# Stepwise mutation of a nanobody against a Se/S carrier protein-like domain

The target was a Se/S carrier protein-like domain-containing protein from Eubacteriales, possibly represented by just one domain: MYFIVLRSATAAEKARKILSGYKISSTTGKITTSKGCRFGIYTEHDPDKTCRLLSLGGLNCMEIRNGGDAG

The starting binder was a 115-residue nanobody: QVQLVESGGGLVQAGGSLRLSCAASGFTDDDYVTAWYRQAPGKEREWVAAIDSSGDTTKYADSVKGRFTISRDNAKNTVYLQMNSLKPEDTAVYYCYVRASRPYWGQGTQVTVSA

This is the structural model for those sequences.
Amino acid sequence: MYFIVLRSATAAEKARKILSGYKISSTTGKITTSKGCRFGIYTEHDPDKTCRLLSLGGLNCMEIRNGGDAG
Amino acid sequence: QVQLVESGGGLVQAGGSLRLSCAASGFTDDDYVTAWYRQAPGKEREWVAAIDSSGDTTKYADSVKGRFTISRDNAKNTVYLQMNSLKPEDTAVYYCYVRASRPYWGQGTQVTVSA
């Protein structure tokens, strides 16, 4: 399970819609880090491919957090 | 180390054309996306166009469709943005962006479109 950080909750919802068109499941979410609240999407799919697809749709993946600790 | 160098910006009258280039170096990834973003004074940075590493997939913001064309020359490791029918609202700093395993940003090139 990966959490992909995006710039806003609005960007996270757009990301979910873009990925749905590619048959990549994801769920929007929010996590608290030492540097504050982060918005993004949870996905089990390869985060590098996911972020390349999001970039084609105009979204910048700011950080990729991996492992079960993402929430 | 990866470097992205934008060029081709300048001053042009409305209705004119410019071609931006983004030359990449130090880049080892085989699968990546290149995009152009722009930022006008007082506005947030906005996505303009994107192209995948093969050149087969291109995408455009609605505000530029039919006027701008993104293309690539893989022999030169360079991506182009052909901007036609320019409008004053296209005035911005244009940034090259590459998404591989991590993002890379260029320093930007100014485009100014006068009425």
């Amino acid at each position: 399970m990966y959490f992909i950080v995006l710039r806003s909750a609005t960007a996270a919802e757009k990301a979910r819609k873009i990925l749905s068109g590619y048959k990549i499941s994801s769920t929007t979410g929010k996590i608290t880090t030492s540097k504050g609240c982060r918005f993004g999407i949870y996905t089990e799919h390869d985060p590098d491919k996911t972020c390349r697809l999001l970039s084609l749709g105009g979204l910048n993946c700011m950080e990729i957090r991996n492992g079960g600790d993402a929430g | 180390q990866v470097q992205l160098v934008e060029s081709g910006g300048g001053l042009v009258q409305a209705g004119g054309s410019l071609r931006l280039s983004c030359a990449a170096s130090g880049f080892t990834d085989d699968d990546y996306v290149t995009a152009w973003y722009r930022q006008a004074p007082g506005k947030e940075r906005e996505w303009v166009a994107a192209i995948d590493s093969s050149g087969d997939t291109t995408k455009y913001a609605d505000s530029v469709k039919g006027r701008f064309t993104i293309s690539r020359d893989n022999a030169k490791n360079t991506v182009y943005l052909q901007m036609n029918s320019l409008k004053p609202e296209d005035t911005a700093v244009y940034y090259c962006y590459v998404r591989a395993s991590r993002p890379y940003w260029g320093q930007g090139t100014q485009v100014t479109v006068s009425a």

The site centered on a helical stretch of the target containing Asp48, Cys51, Arg52, Ser55, Leu56 and Gly57. It continued through the loop from Gly58 to Cys61 into the strand residue Met62, and also included Arg7 and Tyr22. Both chains are numbered sequentially, without an antibody numbering scheme.

All structures and effects on binding described here were computed, and none was measured. Each step was compared with the reference, meaning the best design up to that point.

## Step 1: Val33Ala

Val33Ala, in the binder's CDR1, ranked far lower than the starting design. The valine had rested against the target's Arg52, Ser55 and Leu56, whereas the alanine variant could not be placed reliably. Removing two methyl groups probably left a gap against the helix.

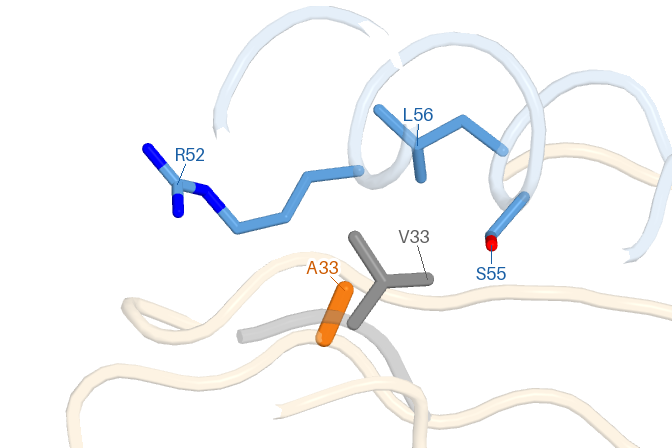
Val33Ala overlaid on the earlier pose near Arg52, Ser55 and Leu56, with the old side chain gray, the new one orange and target residues blue. These views use one predicted model apiece and draw its polar contacts as dashes; some don't hold up in repeat predictions, and the text doesn't count them.

## Step 2: Thr57Tyr

The calculation strongly disfavored Thr57Tyr in CDR2. Threonine had lain against the target's Leu56, and with tyrosine no dependable binding arrangement emerged. An aromatic ring can pack well on leucine, but here it may have needed more room than was available.

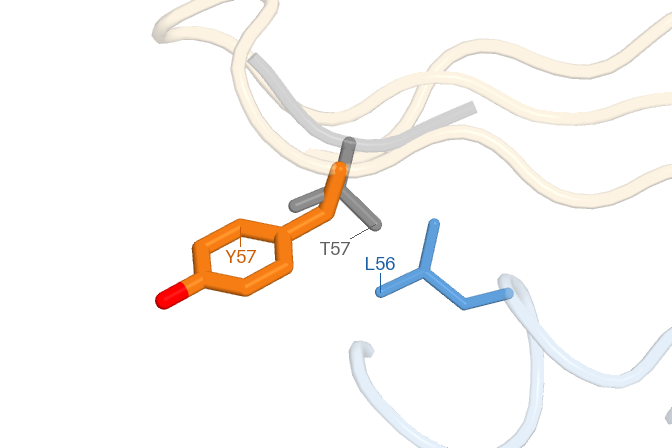
Thr57Tyr beside the target's Leu56.

## Step 3: Asp52Asn and Tyr97Arg

Together, Asp52Asn in CDR2 and Tyr97Arg in CDR3 ranked much lower. The binder's Asp52 had only grazed the target's Leu56, while Tyr97 had packed on and hydrogen-bonded to the target's Asn60. The variant's placement was uncertain. Losing the tyrosine was a plausible cause, but the two effects could not be separated.

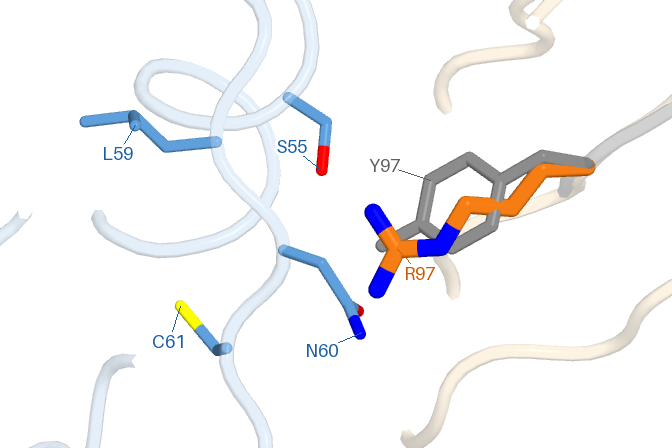
Tyr97Arg superimposed on the earlier pose, with the target's Ser55, Leu59, Asn60 and Cys61.

## Step 4: Asp52Glu and Pro103Phe

The combination of Asp52Glu and Pro103Phe was favored by the calculation. Glutamate, one methylene longer than aspartate, packed against the target's Leu56 where there had been only a glancing touch. In CDR3, proline had made no consistent contact, but phenylalanine reached the target's Met62, whose flexible, sulfur-containing side chain suits an aromatic partner.

Either mutation or both could have supplied the gain. Both entered the new reference.

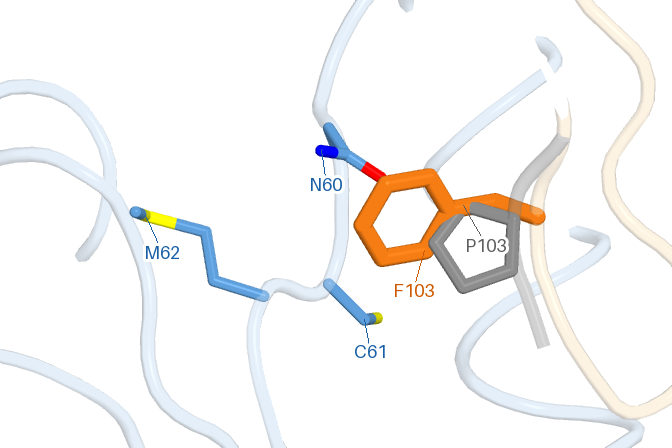
Pro103Phe with the target's Asn60, Cys61 and Met62.

## Step 5: Arg99Gly

Arg99Gly in CDR3 fell far below the reference. Arginine had stretched along the target's Cys51, Arg52 and Ser55 and hydrogen-bonded to the backbone of Cys61, linking helix and loop. Glycine has no side chain for either task, which likely explained why no convincing complex was predicted.

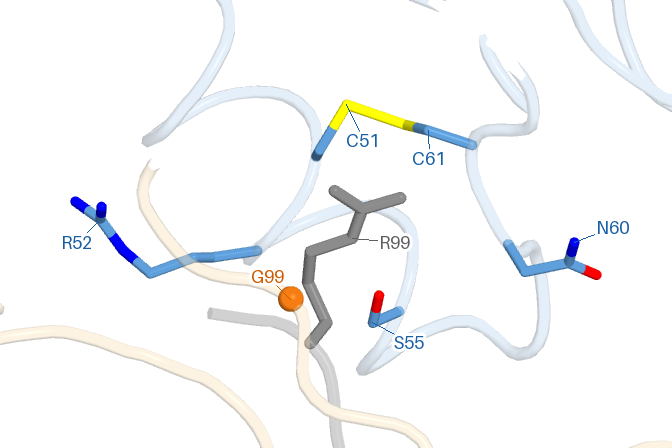
Arg99Gly among the target's Cys51, Arg52, Ser55, Asn60 and Cys61.

## Step 6: Ala50Val

Ala50Val in CDR2 was heavily disfavored. Alanine's methyl group had touched the target's Leu56, and the valine variant lacked a reliable pose. Both residues are hydrophobic, so the likelier problem was valine's branched bulk in an already snug space.

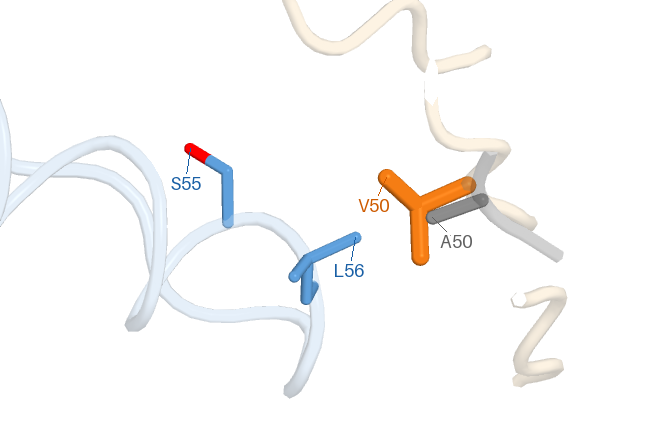
Ala50Val next to the target's Ser55 and Leu56.

## Step 7: Asp30Ser

With Asp30Ser in CDR1, the design ranked higher. Neither residue kept up a contact with the target, so the contacts did not explain the gain. Removing one charge from the binder's run of Asp29, Asp30 and Asp31 might have eased repulsion within the loop. Ser30 was carried into the reference.

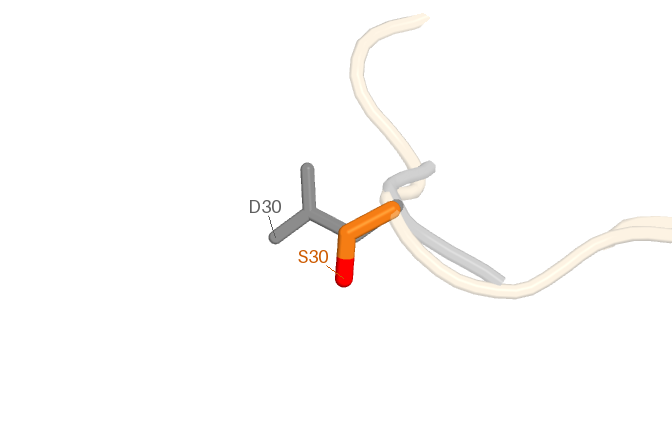
Asp30Ser, with no target residue near enough to be drawn.

## Step 8: Val33Leu

Val33Leu ranked far lower than the reference. Valine's packing on the target's Arg52, Ser55 and Leu56 gave way to an uncertain placement. Since both the smaller alanine and the larger leucine fared poorly, the position appeared to need a particular shape as well as hydrophobicity.

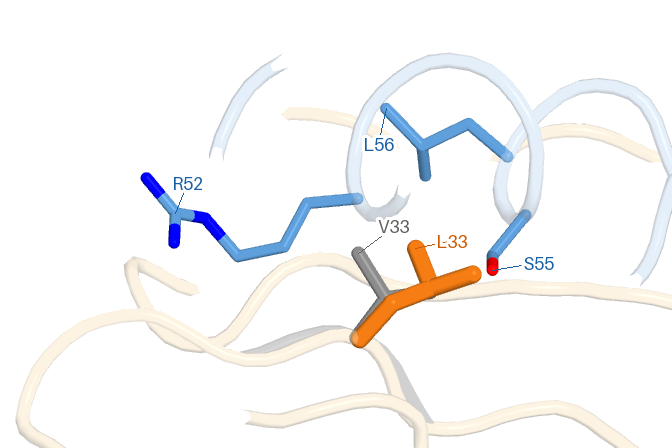
Val33Leu laid onto the earlier pose, facing the target's Arg52, Ser55 and Leu56.

## Step 9: Glu52Tyr

The calculation disfavored Glu52Tyr by a wide margin. Tyrosine packed on the target's Leu56, as glutamate had. Elsewhere, the hydrogen bond to the target's Asn60 passed from the binder's Tyr97 to its framework Tyr37. The larger ring may have shifted the fit, or the lost negative charge may have mattered near the target's Arg52.

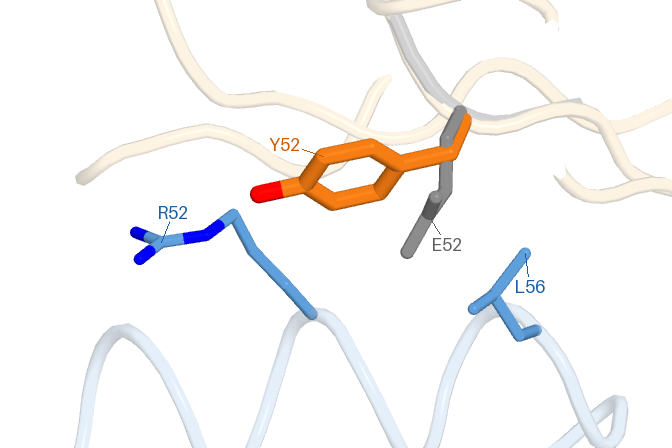
Glu52Tyr near the target's Arg52 and Leu56.

## Step 10: Asp31Trp

Asp31Trp in CDR1 dropped the ranking sharply. Aspartate had packed on the target's Arg52, and in the starting design had also formed a salt bridge with it. Tryptophan spread over the target's Lys49, Arg52 and Leu53, with a backbone hydrogen bond to Arg52. The binder's Asp29 gained a salt bridge to that arginine, and its Ala100 a backbone hydrogen bond.

However, the binder's Tyr37 replaced Tyr97 as hydrogen-bond partner to Asn60, and Arg99 lost its bond to the Cys61 backbone. The added contacts on the helix apparently did not make up for the disturbance along the target's loop.

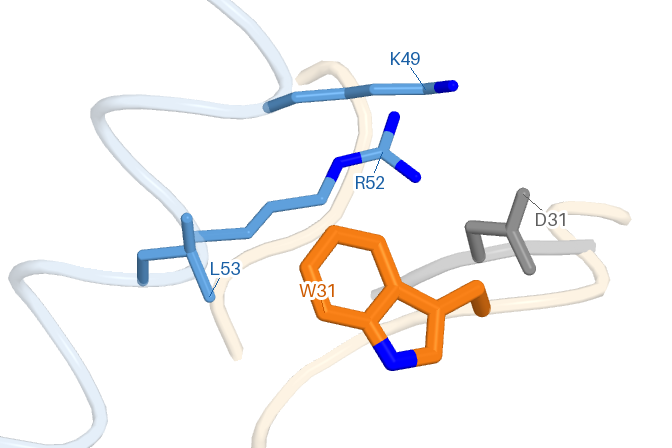
Asp31Trp with the target's Lys49, Arg52 and Leu53.

## Step 11: Ser101Arg

Ser101Arg in CDR3 raised the design's rank. Serine had scarcely reached the target's Asp48, whereas arginine formed a salt bridge with it. A long, positive side chain suited this acidic spot on the helix, and the new ion pair probably accounted for the gain. Arg101 joined Ser30, Glu52 and Phe103 in the reference.

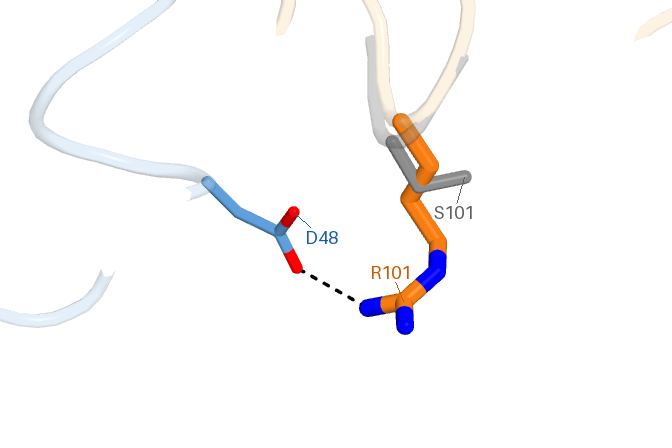
Ser101Arg and the target's Asp48.

## Step 12: Phe103Trp

Phe103Trp was strongly disfavored by the calculation. In the reference, phenylalanine packed on the target's Asn60 as well as Met62, but tryptophan merely brushed Cys61 and Met62. The binder also lost the hydrogen bonds from Tyr97 to Ser55 and from Arg99 to Asn60, while its Tyr37 gained one to Asn60. The larger ring seemed to fit poorly and unsettle its neighbors.

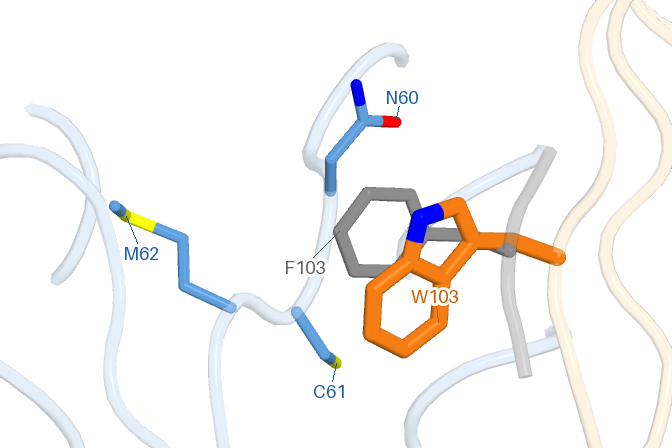
Phe103Trp beside the target's Asn60, Cys61 and Met62.

## Step 13: Glu52Arg

The Glu52Arg variant ranked much lower. Glutamate had packed on the target's Leu56, and with arginine the binder found no trustworthy position. Repulsion from the target's Arg52 was one possibility. Neutral tyrosine had also fared badly, though, so added bulk or loss of the acid better fitted both results.

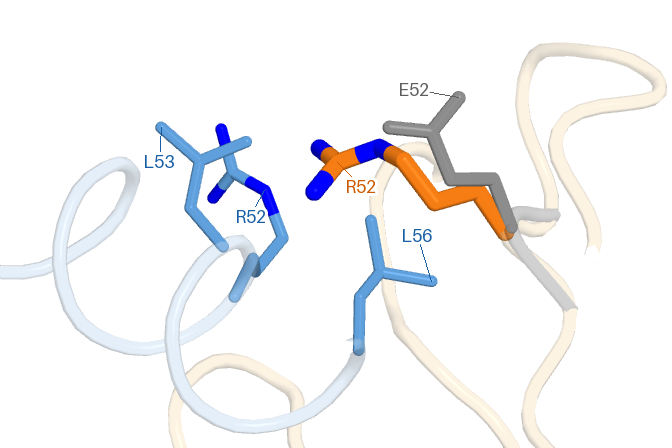
Glu52Arg overlaid on the earlier pose, with the target's Arg52, Leu53 and Leu56.

## Step 14: Tyr97Glu

Tyr97Glu landed far below the reference. Tyrosine had hydrogen-bonded to the target's Ser55 and Asn60 and packed against the latter, while glutamate hardly touched either. The binder's Arg99 also lost its hydrogen bond to Asn60, and Phe103 its packing there. The tyrosine therefore seemed to organize this patch, a reading consistent with the earlier variant containing Tyr97Arg.

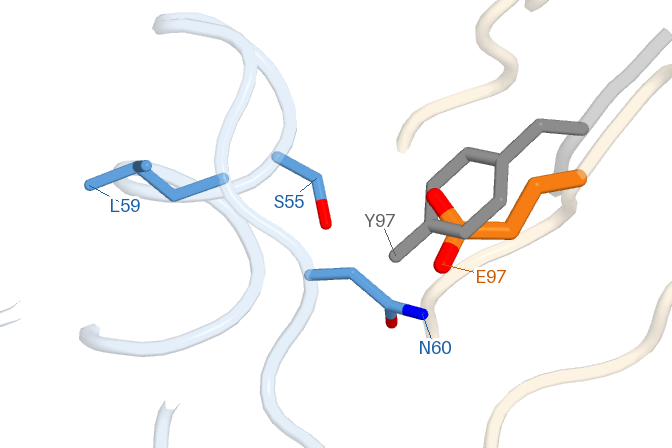
Tyr97Glu near the target's Ser55, Leu59 and Asn60.

## Step 15: Tyr32Asp

The calculation weighed heavily against Tyr32Asp in CDR1. Old and new residues alike made only marginal contact with the target's Arg52, so direct contacts left the loss unexplained. The tyrosine may have supported the loop's shape, and a nearby opposite charge did not guarantee a salt bridge.

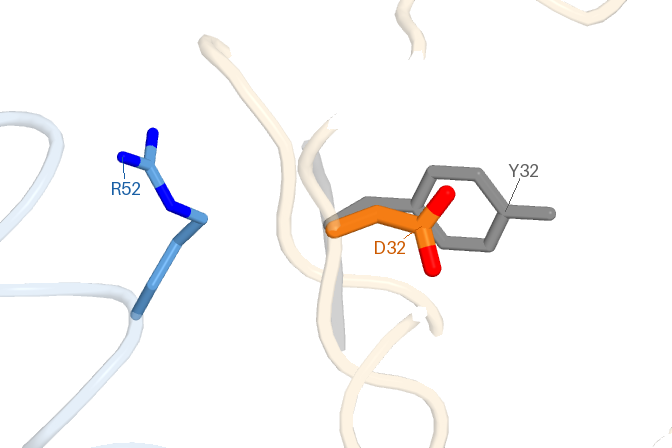
Tyr32Asp with the target's Arg52.

## Step 16: Val33Ser

Val33Ser ranked far lower. Valine's contacts with the target's Arg52, Ser55 and Leu56 were replaced by no well-defined arrangement. Serine is small and polar, and like alanine and leucine it presumably could not reproduce valine's compact, branched surface.

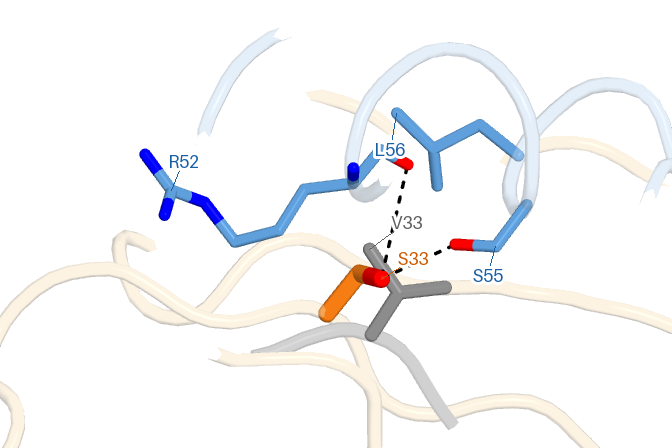
Val33Ser facing the target's Arg52, Ser55 and Leu56.

## The final design

The best design was the reference from step 11, carrying Asp30Ser, Asp52Glu, Ser101Arg and Pro103Phe. It ranked far higher than the start, and its interface was predicted with confidence.

Its sequence was: QVQLVESGGGLVQAGGSLRLSCAASGFTDSDYVTAWYRQAPGKEREWVAAIESSGDTTKYADSVKGRFTISRDNAKNTVYLQMNSLKPEDTAVYYCYVRARRFYWGQGTQVTVSA

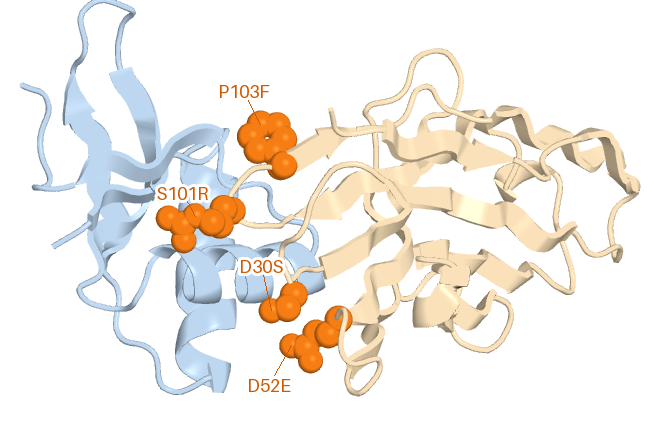
The whole final complex, with the target pale blue, the binder pale orange and side chains that differ from the start as orange spheres.

## What the predictions favored for this target

On the target's helix, the predictions favored close, well-sized packing. The binder's Val33 met Arg52, Ser55 and Leu56, and outranked every replacement tried. Its small Ala50, together with Glu52 and Lys59, also lay against Leu56, while Asp31 rested on Arg52. A long, positive side chain at binder position 101 paired with the target's Asp48.

Along the target's loop, the favored arrangement combined aromatic packing with hydrogen bonds. The binder's Tyr97 bonded to Ser55 and Asn60, Arg99 reached across the helix to Asn60 and the Cys61 backbone, and Phe103 covered Asn60 and Met62, although its benefit was never separated from that of Glu52. Two unmutated framework residues completed the surface: Trp47 on Gly57 and Gly58, and Tyr37 bonded to the Gly58 backbone.

Away from direct contact, the calculation preferred serine to aspartate at binder position 30 and tyrosine to aspartate at 32. It argued against bulkier residues than the final ones at 31, 50, 52 and 103, against tyrosine at 57, and against giving up Val33, Tyr97 or Arg99. Overall, the predictions favored extending to nearby target side chains while leaving the packing on Leu56 and the hydrogen bonds around Asn60 intact.